# Reading a minibinder's interface with the manganese transport regulator

The target is the manganese transport regulator from Bacillota, possibly a single domain of it: MKENLHNIAFSKEHYIETIYILLKEKDRVYNKDIVEYLELSKASVSVAVNKLIQEEYAYRENRSIKLTSKGIRVGKELYKKHIFLTDLFLKLGIDQKEAEKQACEIEHILSDNTFNKIKDFMCKNNQ

The starting binder has 92 residues: DDDEDVFERFDRLMERAKRRRLSKRTMIRKFQRLHNALFNLIMEALDDDDDDDDDDDDDRRRRRWRRFRRYRRMYLRVRRILNRFQQEYYQQ

This is the structural model for those sequences.
Amino acid sequence: MKENLHNIAFSKEHYIETIYILLKEKDRVYNKDIVEYLELSKASVSVAVNKLIQEEYAYRENRSIKLTSKGIRVGKELYKKHIFLTDLFLKLGIDQKEAEKQACEIEHILSDNTFNKIKDFMCKNNQ
Amino acid sequence: DDDEDVFERFDRLMERAKRRRLSKRTMIRKFQRLHNALFNLIMEALDDDDDDDDDDDDDRRRRRWRRFRRYRRMYLRVRRILNRFQQEYYQQ
């Protein structure tokens, strides 16, 4: 039960962040682009995107995927956490592949408040 | 403007390092400064995206994102260099 709730929240935010990144790189983003980026099944992507639309994180413009203002805020905040956490792990001597993987997993678990306190602590100690 | 400066700084620092014009301690300090400058540029670029919503200028948005990607690639290169120096330092 707790794993299912955790996995659902993680998957949703991961999809939002992915769409955010893809929309920066491409004029139009389709389910196919998400399938290629995440290396997941077409069915899983379709279900996830439909859920994001139902929850008003995303919408369709014709056949392409766009983020709402709500979706953009979530995606942007997640990506900022990803970059900061990756940097922290790299400074600690963790190799890049592991640092990025662990940052990706942890960024969805940390509340904004906890993340901000970590960031403030690191900046205060000039790390 | 500043992105050209940081890329030129990297090239010059690498050239000086290859020619052994800098001590290891000085190289570490200069790469740390460059790393911090790149990190700040990355975070500033992400914050600036908020006003991009409906401005009609897709070319400007794509240029900013390409610049962000260049900053991040260089930042990761500099981080790898620093980690090698730090590993060598702790292994002594």
């Amino acid at each position: 039960m707790k794993e299912n709730l955790h996995n659902i929240a993680f998957s949703k935010e991961h999809y939002i962040e992915t769409i955010y990144i893809l929309l920066k790189e491409k004029d139009r983003v389709y389910n196919k682009d998400i399938v290629e980026y995440l290396e997941l099944s077409k069915a899983s992507v379709s279900v996830a995107v439909n859920k994001l639309i139902q929850e008003e994180y995303a919408y369709r413009e014709n056949r392409s995927i766009k983020l709402t203002s709500k979706g953009i805020r979530v995606g942007k905040e997640l990506y900022k956490k990803h970059i900061f956490l990756t940097d922290l792990f790299l400074k600690l001597g963790i190799d890049q592949k592991e640092a990025e993987k662990q940052a990706c997993e942890i960024e969805h678990i940390l509340s904004d408040n906890t993340f901000n306190k970590i960031k403030d602590f690191m900046c205060k100690n000039n790390q | 403007d500043d992105d050209e400066d940081v890329f030129e700084r990297f090239d010059r620092l690498m050239e000086r390092a290859k020619r052994r014009r800098l001590s290891k301690r000085t190289m570490i300090r200069k790469f740390q400064r460059l790393h911090n400058a790149l990190f700040n540029l990355i975070m500033e670029a992400l914050d600036d995206d908020d006003d991009d919503d409906d401005d009609d200028d897709d070319d400007r948005r794509r240029r900013r994102w390409r610049r962000f990607r260049r900053y991040r690639r260089m930042y990761l290169r500099v981080r790898r260099i620093l980690n090698r120096f730090q590993q060598e330092y702790y292994q002594q």

The site is mostly helical. The target's Tyr79, Ile83, Phe84 and Leu90 offer hydrophobic surface among charged residues such as Lys76, Lys80, Asp87 and Glu100. The binder meets them with its second and third helices and the loop between.

Structures and binding effects here are computed, so treat them as plausible guesses rather than measurements. Every edit is to the binder, and each round builds on and is compared with the running best.

## Round 1: Arg25Ala and Asp53Glu

Neither Arg25, in helix 2, nor Asp53, in the loop, holds steady contact with the target. Does editing them matter?

The pair is computed to be neutral and is not kept. Both replacements stay off the interface, though the binder's Asp50 loses its salt bridge to target Lys76.

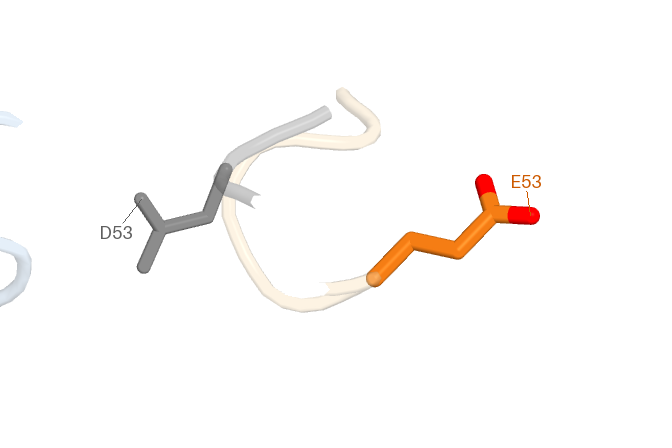
Asp53Glu, with the old binder laid onto the new pose and no target residue near enough to draw; close-ups show old side chains in gray, new ones in orange and target residues in blue. The close-ups each come from a single predicted structure, whose polar contacts are dashed; a bond that most other predictions lack is treated as absent in the text.

## Round 2: Phe39His and Phe68Leu

Phe39 in helix 2 rests against target Phe84 and Asp87, and Phe68 in helix 3 against target Tyr79. Can smaller side chains do their work?

The swap is computed to be unfavorable. No reliable binding arrangement emerges, so neither edit can be singled out.

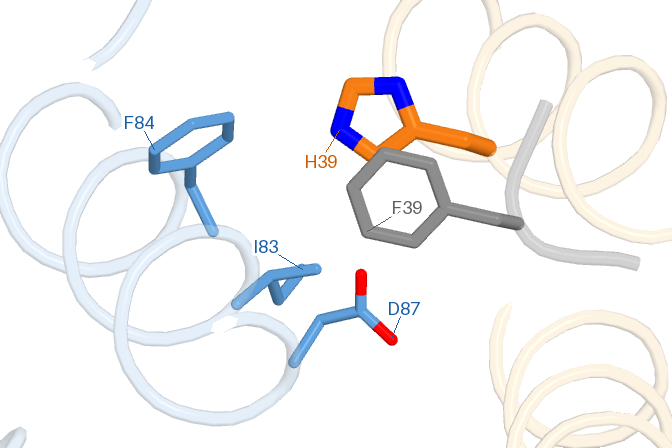
Phe39His beside target Ile83, Phe84 and Asp87.

## Round 3: Arg61Tyr and Phe68Val

In helix 3, Arg61 forms a salt bridge with target Asp27, while Phe68 touches target Tyr79. What follows from replacing both?

The result is computed to be unfavorable. Tyr61 hydrogen-bonds to target Lys24, and Val68 has no steady partner. The new bond may not repay the lost charge pair and packing.

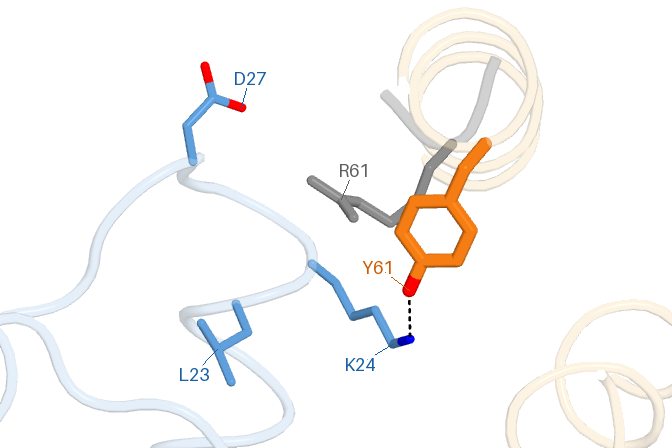
Arg61Tyr with target Leu23, Lys24 and Asp27.

## Round 4: Phe39Tyr and Asp51Glu

Phe39 lies against target Phe84 and Asp87; the loop's Asp51 has no steady partner. Is there room for a hydroxyl and a longer acid?

Together they are computed to be favorable, giving a new running best. Tyr39 keeps the Phe84 contact, Glu51 stays free, and the binder's Arg79 gains a salt bridge to target Asp87. That bridge may explain the gain, though neither edit is isolated.

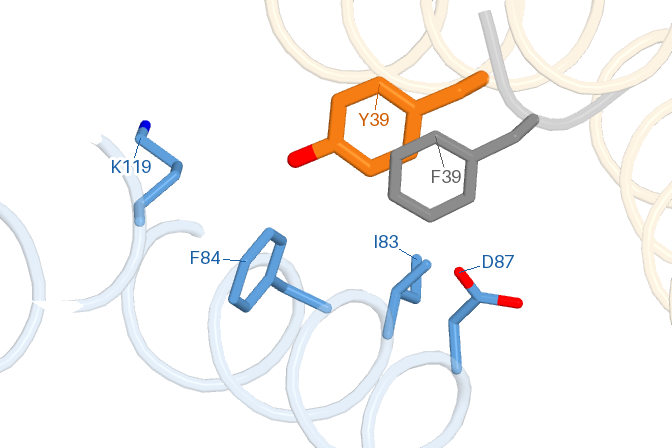
Phe39Tyr with target Ile83, Phe84, Asp87 and Lys119.

## Round 5: Asp50Trp and Trp65Leu

The loop's Asp50 pairs with target Lys76, and Trp65 in helix 3 covers target Lys24 and Glu25. What if one grows and the other shrinks?

This is computed to be unfavorable. Trp50 meets target Ile72, Leu65 retains only Lys24, and the binder shifts, breaking its Arg72 away from target Ile83 and Glu100. The new packing apparently cannot offset these losses.

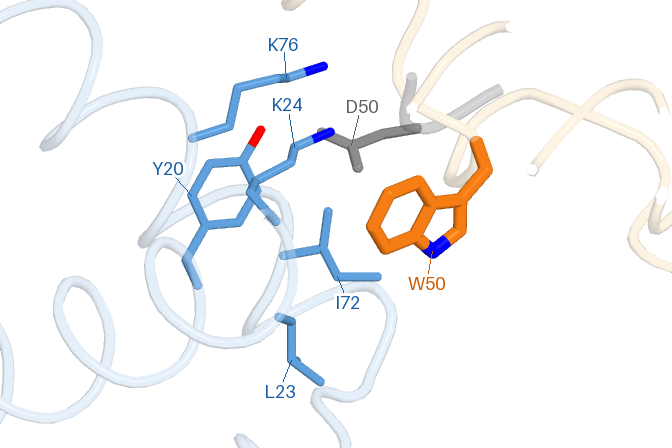
Asp50Trp among target Tyr20, Leu23, Lys24, Ile72 and Lys76.

## Round 6: Arg79Tyr

Arg79 in helix 3 bridges to target Asp87 and lies along Leu90 and the like-charged Lys91. Would a neutral ring suit this spot?

The edit is computed to be unfavorable. Tyr79 of the binder touches target Leu90 and hydrogen-bonds to the Ile94 backbone, but the salt bridge goes, as do the binder's hydrogen bonds from His35 and Asn83. Pairing with Asp87 seems worth the nearby repulsion.

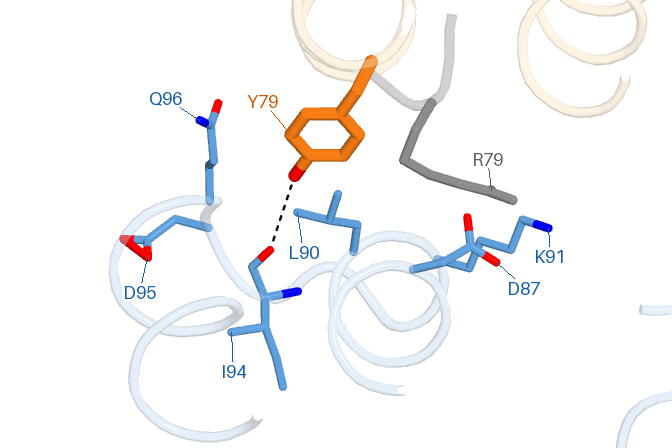
Arg79Tyr with target Asp87, Leu90, Lys91 and Ile94 through Gln96.

## Round 7: Tyr39Met, Asp47Tyr and Arg72Val

Tyr39 contacts target Phe84, and Asp47 in helix 2 pairs with target Lys76 and Lys80. Arg72 in helix 3 spans target Ile83 and Glu100. Can uncharged, largely hydrophobic replacements serve?

The trio is computed to be strongly unfavorable, leaving the binder's placement uncertain. Removing salt bridges from both helices is a plausible cause.

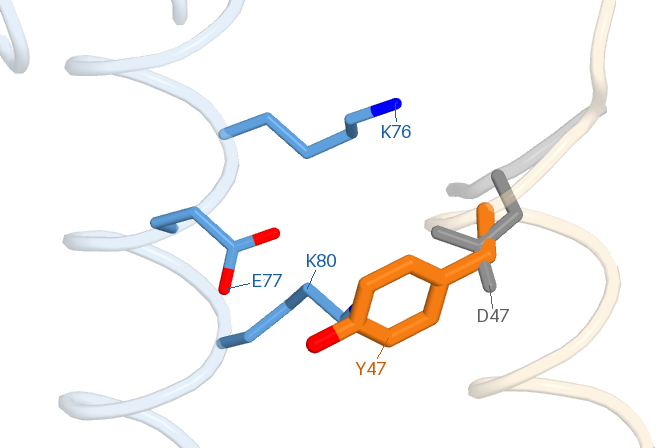
Asp47Tyr laid onto the earlier design's pose, near target Lys76, Glu77 and Lys80.

## Round 8: Gln32Leu, Asp50Asn and Leu76Arg

Gln32 in helix 2 has no steady contact, Asp50 pairs with target Lys76, and Leu76 in helix 3 grazes target Leu90 and Gln96. How does this reshuffling of polarity fare?

It is computed to be unfavorable. None of the new residues engages the target. Asparagine cannot supply the charge that paired with Lys76, which may contribute.

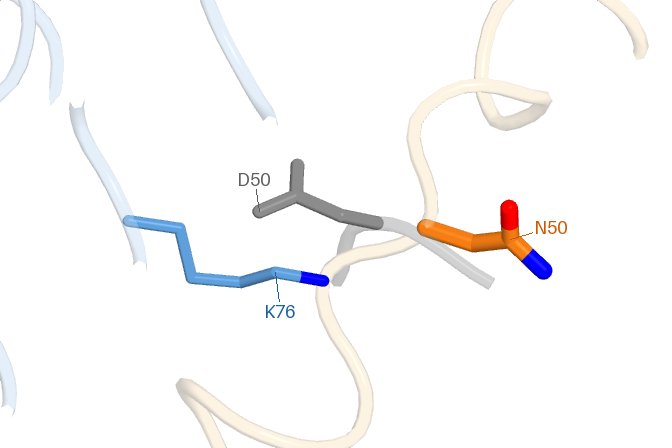
Asp50Asn near target Lys76, with the old binder laid onto the new pose.

## Round 9: Leu46Phe and Phe68Tyr

Leu46 in helix 2 sits against target Tyr79 and Lys80, and Phe68 against target Tyr79 and Ile83. Would larger side chains fill the space better?

The pair is computed to be strongly unfavorable. Phe46 additionally reaches target Tyr20 and Lys76, and Tyr68 hydrogen-bonds to target Tyr79. However, the binder's Met43 and Arg72 leave target Ile83, and its Arg79 loses the Asp87 bridge. Added bulk may disturb the wider fit.

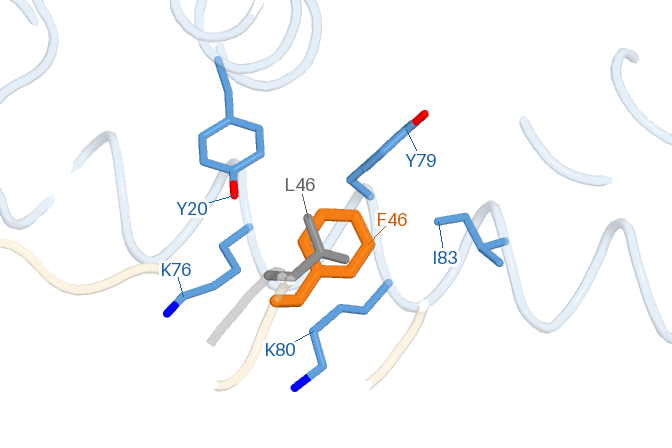
Leu46Phe with target Tyr20, Lys76, Tyr79, Lys80 and Ile83.

## Round 10: Leu76Met

Leu76 only brushes target Leu90 and Gln96. What does an unbranched side chain do here?

Methionine is computed to be favorable and joins the running best. It settles against both residues, probably thanks to its reach and flexibility. The binder's Arg72 also gains a hydrogen bond to target Tyr79, while its Tyr75 loses one to Asp87.

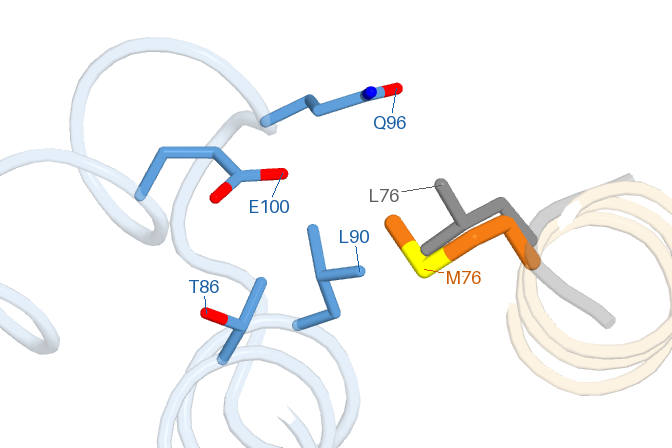
Leu76Met with target Thr86, Leu90, Gln96 and Glu100.

## Round 11: Leu34Ile

Leu34 in helix 2 has no lasting target contact. Does moving its branch point matter?

The computed outcome is essentially unchanged, and leucine stays. Ile34 likewise remains clear of the target.

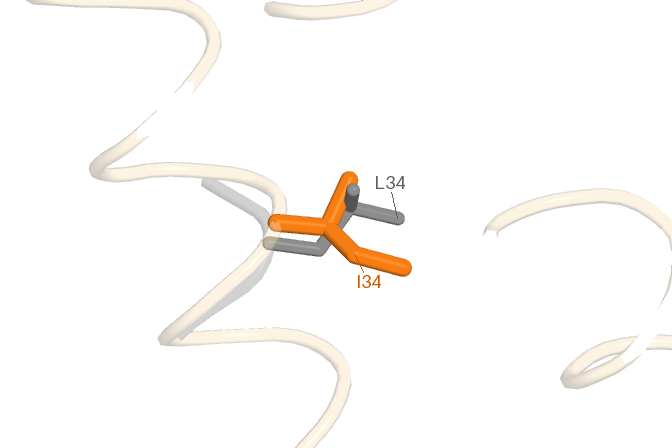
Leu34Ile, with no target residue close enough to draw.

## Round 12: Leu46Ile and Asp59Glu

Leu46 touches target Tyr79 and Lys80, whereas Asp59 in helix 3 has no steady partner. Are these conservative swaps interchangeable with the originals?

They are computed to be unfavorable. Ile46 keeps those contacts and adds target Lys76, while Glu59 stays free. The binder's Asp47 loses Lys76 and its Arg72 loses Ile83, perhaps because branching near the backbone alters the fit.

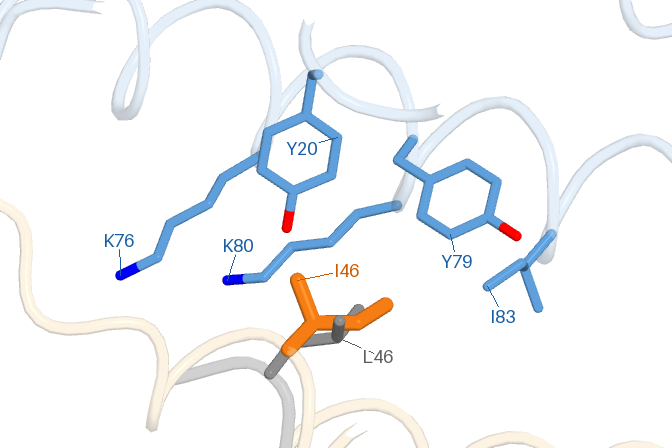
Leu46Ile with target Tyr20, Lys76, Tyr79, Lys80 and Ile83.

## Round 13: Asn83His

Asn83 in helix 3 hydrogen-bonds to the backbone of target Leu90. Can another polar side chain stand in?

Histidine is computed to be strongly unfavorable. It finds no steady partner, and the binder also loses salt bridges from Asp47 to target Lys76 and from Arg79 to target Asp87. Asparagine's compact amide may help position the whole helix.

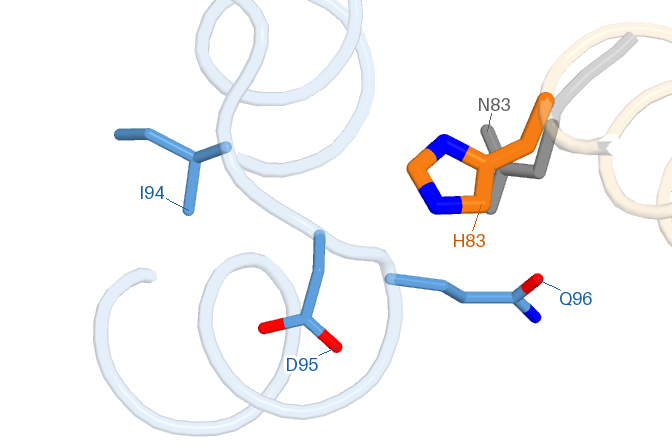
Asn83His near target Ile94, Asp95 and Gln96, with the old binder laid onto the new pose.

## Round 14: His35Tyr, Tyr39Glu and Arg79Phe

His35 in helix 2 and Arg79 both bond to target Asp87, while Tyr39 meets target Phe84. What happens with new chemistry at all three?

The combination is computed to be strongly unfavorable, with no dependable pose. Taking away these partners of Asp87 while placing an acid nearby is a likely reason.

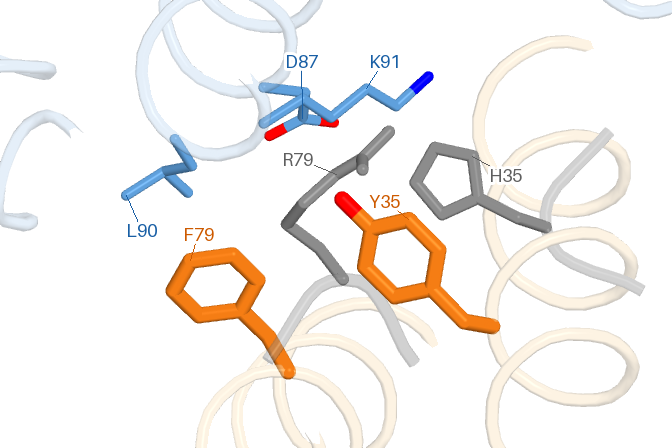
Arg79Phe and His35Tyr with target Asp87, Leu90 and Lys91.

## Round 15: Arg9Glu and Arg79Tyr

Arg9 in helix 1 is off the interface; Arg79 contacts target Asp87, Leu90 and Lys91. How does tyrosine fare alongside a charge reversal?

This version is computed to be unfavorable. Glu9 makes no steady contact, and the tyrosine again reaches target Leu90 and the Ile94 backbone. As in round 6, Asp87 loses its bonds to binder positions 35 and 79, the probable cost.

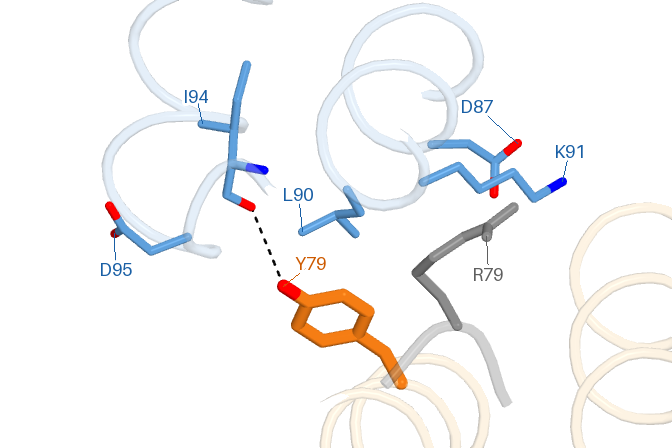
Arg79Tyr with target Asp87, Leu90, Lys91, Ile94 and Asp95.

## Round 16: Leu46Gln, Asp50Asn and Arg79His

Leu46 lies against target Tyr79 and Lys80, Asp50 pairs with target Lys76, and Arg79 with target Asp87. Can mostly neutral polar groups replace them?

The set is computed to be strongly unfavorable, and the binder cannot be placed reliably. Giving up hydrophobic packing and charge pairs together may be too much.

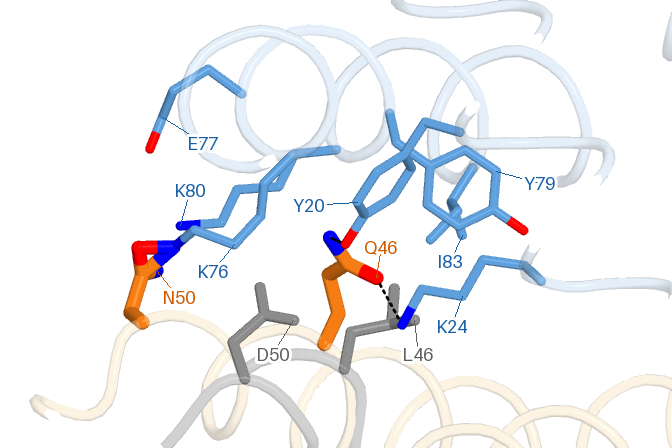
Leu46Gln and Asp50Asn near target Tyr20, Lys76, Tyr79 and Lys80.

## Round 17: Asp48Gln, Arg67Leu and Phe68Ile

Asp48 in the loop and Arg67 in helix 3 lack steady partners, while Phe68 touches target Tyr79 and Ile83. What comes of removing these charges and the ring?

The edits are computed to be favorable and are kept. None of the new residues holds steady target contact. Elsewhere, the binder's Arg69 pairs with target Glu25, Tyr75 meets Ile83, and Arg80 bonds to Gln96, although Met76 leaves Leu90. The helix may seat better, but no single edit can claim the credit.

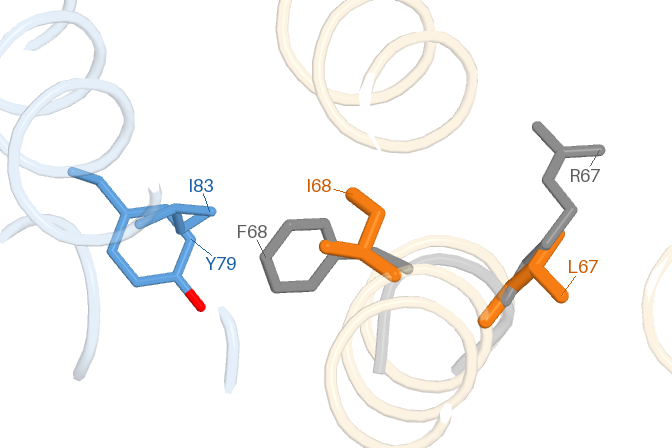
Phe68Ile and Arg67Leu with target Tyr79 and Ile83.

## The resulting design

The overall best carries Phe39Tyr, Asp48Gln, Asp51Glu, Arg67Leu, Phe68Ile and Leu76Met. It is computed to be far more favorable than the start, with a confidently predicted interface.

Its sequence is: DDDEDVFERFDRLMERAKRRRLSKRTMIRKFQRLHNALYNLIMEALDQDDEDDDDDDDDRRRRRWRLIRRYRRMYMRVRRILNRFQQEYYQQ

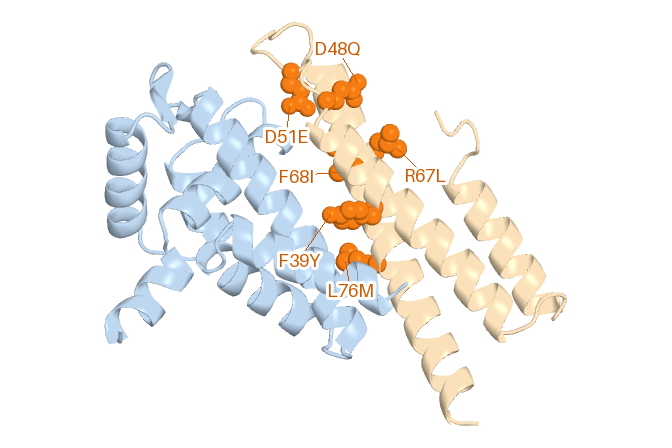
The final complex, with the target in pale blue, the binder in pale orange and side chains that differ from the start as orange spheres.

## What this target wants

The predictions favor hydrophobic packing bordered by complementary charges. On the binder, aromatic Tyr39 meets target Phe84, while Met43, Leu46, Trp65 and Tyr75 together cover target Tyr79, Lys80 and Ile83. Flexible methionine is preferred to leucine at binder position 76.

Around this center, the binder's acidic Asp47 answers target Lys80, and its Arg62, Arg69, Arg72 and Arg79 answer target Asp27, Glu25, Glu100 and Asp87, respectively. The binder's His35 adds a hydrogen bond to Asp87, and its small amide Asn83 reaches the Leu90 backbone.

Single edits argue most clearly against histidine at binder position 83 and tyrosine at 79. Combined edits also caution against replacing Leu46, removing the loop's Asp50 charge, or making position 39 acidic. Position 68 can do without a ring in the right context. Above all, the predictions disfavor gaining local contacts at the expense of the interface around them.